Scientist: A glutamate on one helix of the target, a dihydroneopterin aldolase/epimerase domain-containing protein from an Alphaproteobacteria bacterium, sits against this nanobody's CDR2 loop.

Target: MSESSPNSVERRNLISAHANTSMAVDFVTTFSGQISHSNGPEIATIKIDVRYVPDKLVMDMTPLPDYLMRLNDLAHYPLEKLAGVILEDLSNELVPRWLHVTAAIGDSANPICHSVSFEDRQPNWDNPTLLARLTSI

Starting nanobody: QVQLQESGGGLVQAGGSLRLSCAASGSISSRYAMTWYRQAPGKQREWVATMYSLGFTEYASSVEGRFTLSRDNAKNTVYLQMNSLKPEDTAVYYCNLWQAGVDYWGQGTQVTVSS

A model of the two together, with the target as the first chain:
Amino acid sequence: MSESSPNSVERRNLISAHANTSMAVDFVTTFSGQISHSNGPEIATIKIDVRYVPDKLVMDMTPLPDYLMRLNDLAHYPLEKLAGVILEDLSNELVPRWLHVTAAIGDSANPICHSVSFEDRQPNWDNPTLLARLTSI
Amino acid sequence: QVQLQESGGGLVQAGGSLRLSCAASGSISSRYAMTWYRQAPGKQREWVATMYSLGFTEYASSVEGRFTLSRDNAKNTVYLQMNSLKPEDTAVYYCNLWQAGVDYWGQGTQVTVSS
């Protein structure tokens, strides 16, 4: 029996991309998803929101549900670690000009909502006009 | 170009400890993943642990709780502290660096755990 794929390599293999045919233009791609974590008798839903400005690569959306399903294995992580791992996965595989990842737990019925956001960008890229027009996540 | 140099392998009794080092040199980006793999004779190479550039870590279930990653950013070096070693940990351990769509590999260091 062959060894199972490692967690980080399995997630990396579930992120595929195609060439960006519009590299001369900065545009924002956004996607959202949810993962679920069972914490004793309660099920917690973690909302994940991603925005990025592609450089050479645009993420293929077809394998995204499989990537999110694999993230369920990490749903026990502290929210800060979960958001950071997602940032690393996407930053390493897509190498975007700009990337923003938010993970959040809670709804209006709960007394506490918890969210973590990370941002990453290429060192020589800036587009403050574009970023100023984005809706907050 | 990136060059990787592993060190710290050797022979140790079961239950003992070793610390592996992977030193990276060359053009290191601000975003990378440094990963340890291992390959035992007659087996496929398997993932052991990953250190991300932001400092997050992940471990294979077979080593979690026994192996610990740490990093010296000034030296671009990642360490793998291997405790409570078992004979099944015997393998050649390889360091990998993934950045900007490219894998870089070291030559490997032998770890042998005697019972």

Colleague: That is Glu88, numbering each chain sequentially rather than by an antibody scheme. Every structure and binding outcome here is a computational prediction, not a measurement.

Scientist: Consider p.Thr50Asn with p.Leu54Val in the binder's CDR2. Do they raise, lower or preserve binding?

Colleague: They lower predicted binding. Thr50's hydrogen bond to target Ser8 disappears, and Val54 meets target Phe118 instead of Glu88. The binder shifts, losing its bonds to target Arg11. Either swap could be responsible.

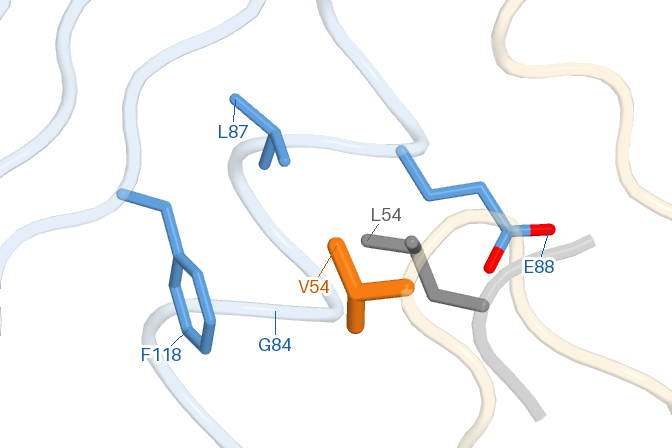
Binder p.Leu54Val near target Glu88 and Phe118, with the old side chain gray, the new orange and target residues blue. These views use one predicted model apiece and draw its polar contacts as dashes; a bond that most other predictions lack is treated as absent in the text.

Scientist: Does p.Arg31His in CDR1 compromise binding relative to the start?

Colleague: Yes, in the prediction. Histidine hydrogen-bonds to target Glu88 and Asp120 but gives up arginine's salt bridge with Asp120. A mostly neutral ring probably suits that acid less well.

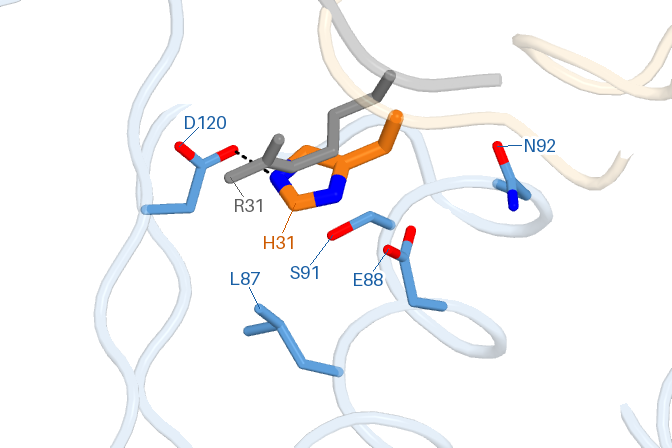
Binder p.Arg31His near target Glu88, Ser91 and Asp120.

Scientist: If we make p.Tyr32Leu next door, do we lose affinity?

Colleague: Yes, predicted affinity falls. Tyr32 only grazes target Glu88 and Asn92, and the variant cannot be placed reliably, so the contacts leave this unexplained.

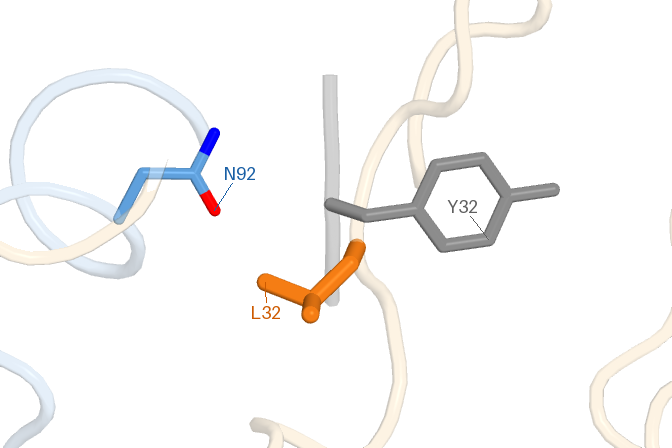
Binder p.Tyr32Leu near target Asn92.

Scientist: Rate p.Ser53Pro with p.Phe56Leu in CDR2 as positive, negative or null for affinity.

Colleague: Strongly negative, as modelled, with no dependable pose. Proline lacks the hydroxyl and backbone NH that serine can offer target Glu88, while leucine removes the ring lying against target Lys81 and Gly84. Either loss might matter.

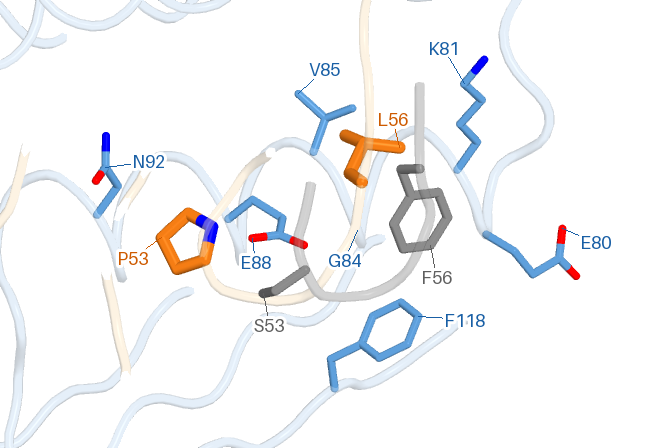
Binder p.Ser53Pro and p.Phe56Leu near target Lys81, Gly84 and Glu88.

Scientist: Consider p.Tyr52His with p.Gly55Arg, also in CDR2. Does binding rise, fall or hold?

Colleague: It is predicted to fall. His52 hydrogen-bonds to target Glu88, whereas tyrosine reaches target Arg11, and Arg55 finds no lasting partner. The binder moves, losing backbone bonds to target Glu88 and Lys81, which its new contacts apparently cannot offset.

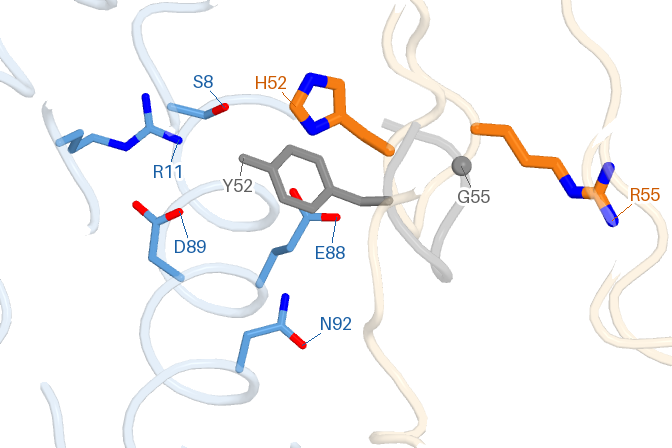
Binder p.Tyr52His and p.Gly55Arg near target Arg11 and Glu88.

Scientist: Does p.Leu54Asn with CDR3's p.Trp98Asp compromise binding?

Colleague: Yes, predicted binding drops sharply, and the placement is uncertain. Leu54 rests against target Glu88, and Trp98 against target Arg12, Asn92 and Glu93. Both swaps remove nonpolar surface, and aspartate may also repel Glu93.

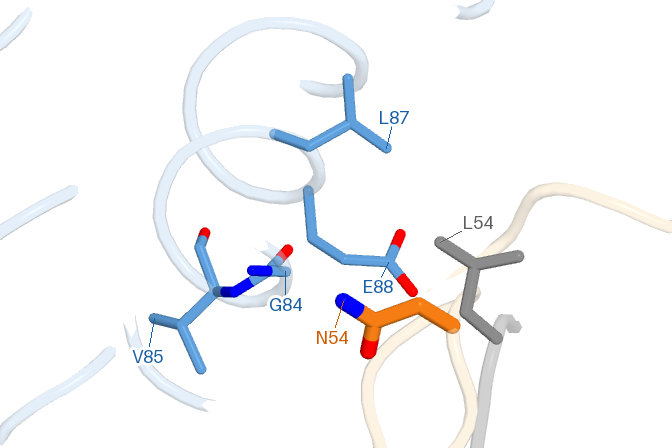
Binder p.Leu54Asn, overlaid on the earlier design's pose, near target Leu87 and Glu88.

Scientist: If we make p.Arg31Tyr, do we lose affinity?

Colleague: Yes, a large loss is predicted, and no trustworthy pose emerges. Like histidine, tyrosine takes away the salt bridge to target Asp120, suggesting that positive charge matters here.

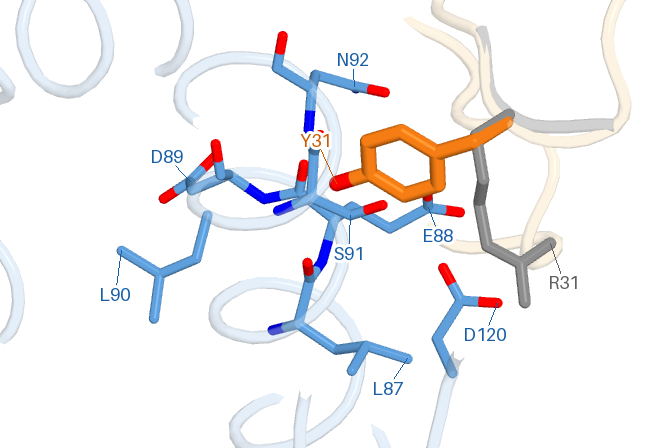
Binder p.Arg31Tyr, overlaid on the earlier design's pose, near target Ser91 and Asp120.

Scientist: How would you rate p.Trp98Arg with p.Gly101Arg in CDR3?

Colleague: Positive for predicted affinity, so this replaces the start as the best design so far. Both arginines form salt bridges with target Glu93, and Arg101 also reaches target Leu57 and the backbone of Ile15. That seems to outweigh placing Arg98 near the like charge of target Arg12, though neither swap can take sole credit.

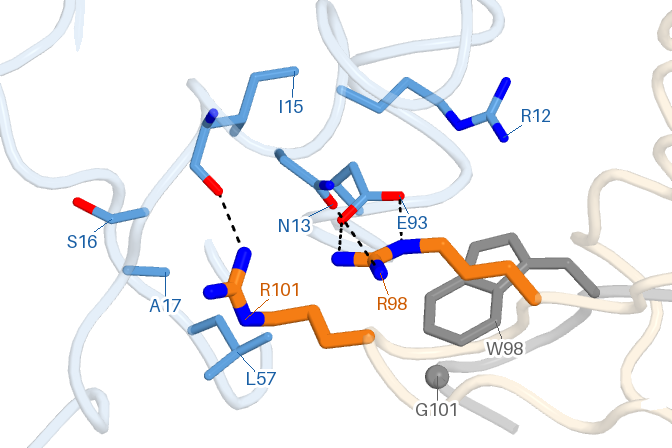
Binder p.Trp98Arg and p.Gly101Arg near target Arg12, Ile15, Leu57 and Glu93.

Scientist: Consider adding p.Ala100Glu in the same loop. What happens to binding?

Colleague: Predicted binding rises, and the swap is carried forward. Alanine brushes target Asn92 and Val95, and glutamate merely brushes Asn92, so the contacts don't explain the gain.

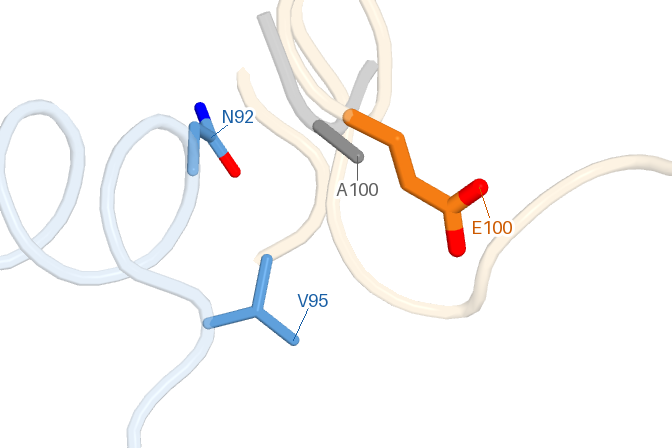
Binder p.Ala100Glu near target Asn92 and Val95.

Scientist: Does p.Leu54Tyr with p.Glu58Asn in CDR2 compromise the best design so far?

Colleague: Yes, modelled binding is far weaker, with no reliable placement. Neutral asparagine cannot keep Glu58's salt bridge to target Arg11 and may miss target Tyr77. Tyrosine might also crowd target Leu87 and Glu88, but the effects can't be separated.

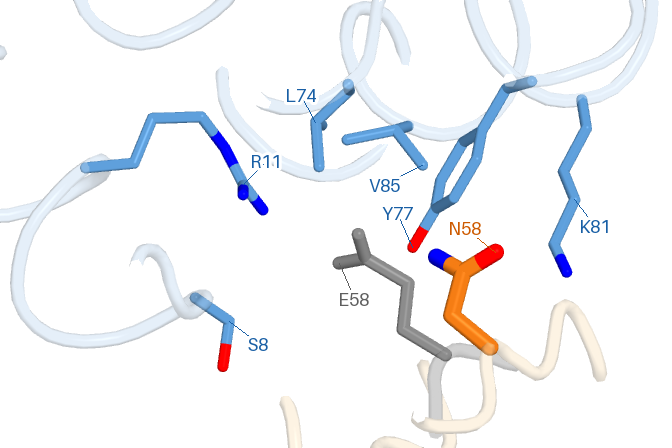
Binder p.Glu58Asn near target Arg11, Tyr77 and Val85.

Scientist: If we make p.Ala33Ser in CDR1 with p.Leu54Met, do we lose affinity?

Colleague: No, we gain predicted affinity, and both stay. Serine's hydroxyl bonds to target Arg12. Flexible methionine keeps leucine's contacts with target Leu87 and Glu88 while extending to Asp120, and binder Asp103 gains a salt bridge to Arg12. Either swap, or both, could supply the benefit.

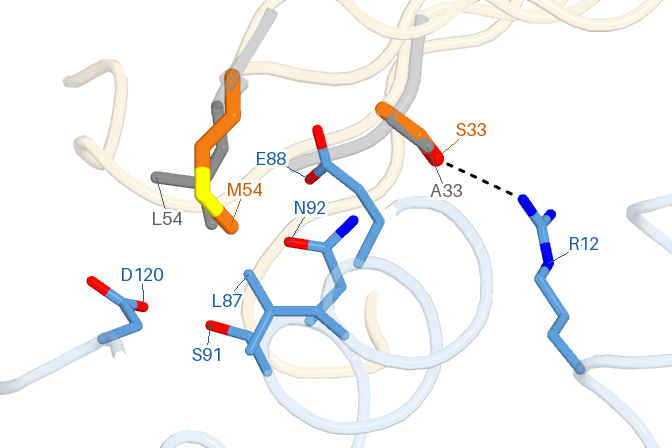
Binder p.Ala33Ser and p.Leu54Met near target Arg12, Leu87, Glu88 and Asp120.

Scientist: Rate p.Tyr52Phe with p.Glu100Gly for affinity.

Colleague: Strongly negative, by prediction. Phenylalanine still lies against target Glu88 but has no hydroxyl for target Arg11. Gly100 makes a backbone bond with target Asn92, and the pose shifts. This pair alone doesn't show which swap hurts.

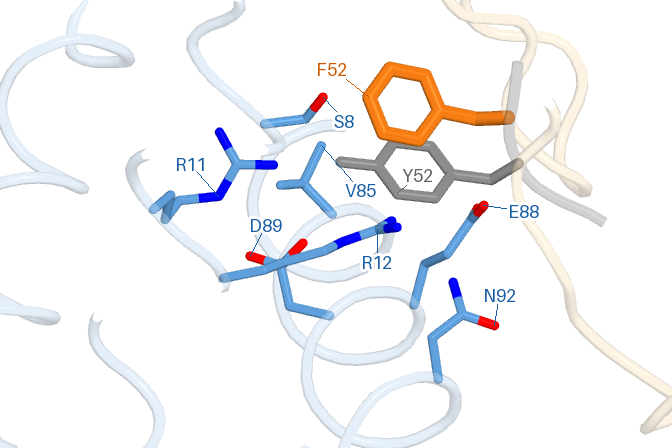
Binder p.Tyr52Phe near target Ser8, Arg11 and Glu88.

Scientist: Consider p.Tyr52Phe with CDR1's p.Ser29Ala instead. Is binding raised, lowered or preserved?

Colleague: Greatly lowered, as computed. Binder position 29 has no stable target contact either way, while the bond to target Arg11 vanishes again. That points toward the tyrosine hydroxyl without isolating it.

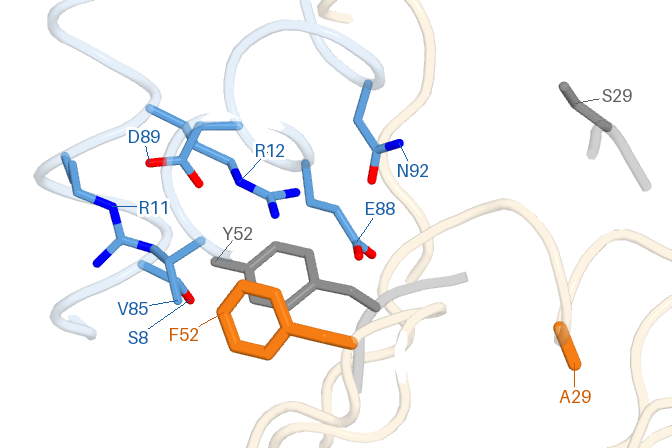
Binder p.Tyr52Phe and p.Ser29Ala, with target Arg11, Val85 and Glu88.

Scientist: Does p.Glu100Gly alone compromise binding?

Colleague: Yes, the expected loss is large. Glycine gains the backbone bond to target Asn92, but the binder shifts, and its Arg31, Tyr32 and Trp47 lose hydrogen bonds to target Ser91, Asn92 and Ser8, respectively. Glycine's flexibility may let CDR3 settle in a way that costs contacts elsewhere.

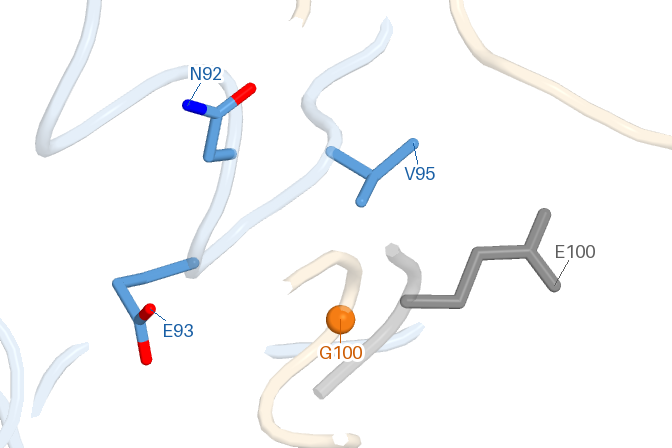
Binder p.Glu100Gly near target Asn92, Glu93 and Val95.

Scientist: If we combine p.Met34Ile in CDR1 with p.Glu100Gly, do we lose affinity?

Colleague: Yes, predicted affinity falls steeply. Neither residue at binder position 34 steadily engages the target, and the same hydrogen bonds disappear as with glycine alone, making glycine the likely cause.

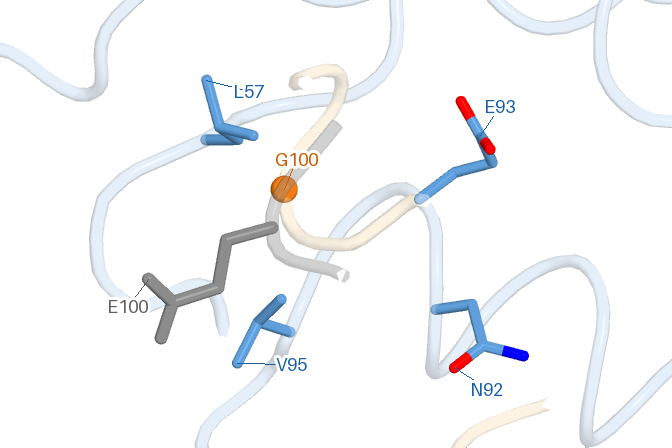
Binder p.Glu100Gly near target Leu57, Asn92 and Glu93.

Scientist: Rate p.Met34Ile by itself.

Colleague: Most likely null for predicted affinity, so Met34 stays. Exchanging these hydrophobic side chains appears tolerable, perhaps because neither holds the target.

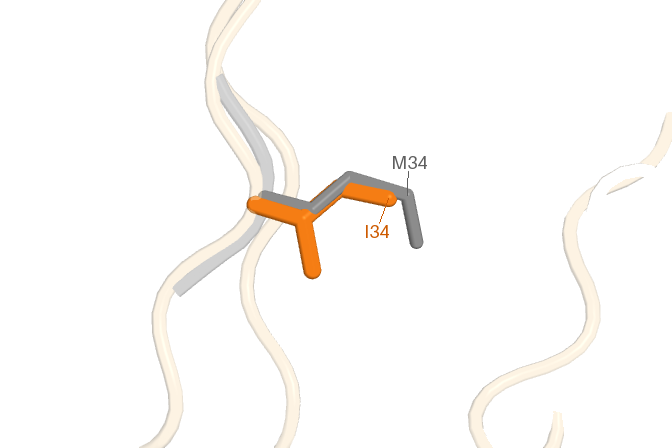
Binder p.Met34Ile, with no target residue close enough to draw.

Scientist: Consider p.Arg98Asn in CDR3. Does it raise, lower or preserve binding?

Colleague: It greatly lowers predicted binding. Asparagine hydrogen-bonds to target Asn92 and removes the like charge beside target Arg12, but the Glu93 salt bridge goes. The binder moves, and its Ser33 lets go of Arg12. Both tryptophan and arginine reach Glu93, so asparagine may be too short.

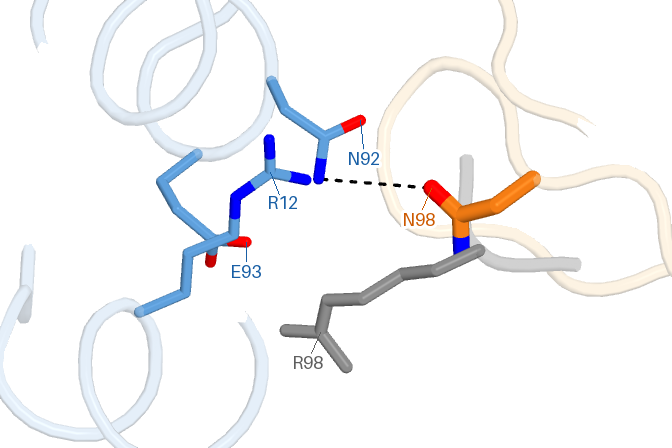
Binder p.Arg98Asn near target Arg12, Asn92 and Glu93.

Scientist: Which design comes out best overall?

Colleague: The one carrying p.Ala33Ser, p.Leu54Met, p.Trp98Arg, p.Ala100Glu and p.Gly101Arg. It is predicted to bind far better than the start, with a confidently modelled interface.

Final nanobody: QVQLQESGGGLVQAGGSLRLSCAASGSISSRYSMTWYRQAPGKQREWVATMYSMGFTEYASSVEGRFTLSRDNAKNTVYLQMNSLKPEDTAVYYCNLRQERVDYWGQGTQVTVSS

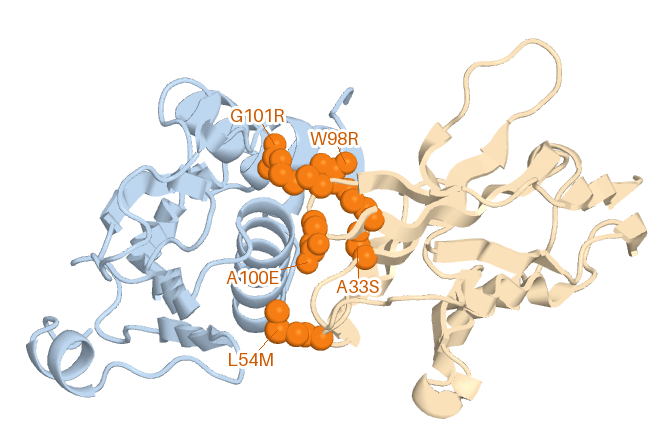
The final complex, with the target pale blue, the binder pale orange and side chains changed from the start as orange spheres.

Scientist: So what does this target want from a binder?

Colleague: The predictions favor complementary charges: binder Arg31 for target Asp120, Arg98 and Arg101 for target Glu93, and Glu58 and Asp103 for target Arg11 and Arg12. Around target Glu88, they favor binder Tyr52, whose hydroxyl reaches Arg11, a flexible hydrophobic Met54 and an aromatic Phe56. Small hydroxyl side chains at binder positions 33 and 50 bond to target Arg12 and Ser8, while framework Trp47 covers target Pro6 through Val9.

Much of that rests on paired swaps or contacts alone. Single swaps argue most directly for keeping binder Arg31, Tyr32, Arg98 and Glu100, and against neutral rings at 31, leucine at 32, asparagine at 98 and glycine at 100. The predictions also caution against accepting a new local hydrogen bond when the rest of the interface shifts with it.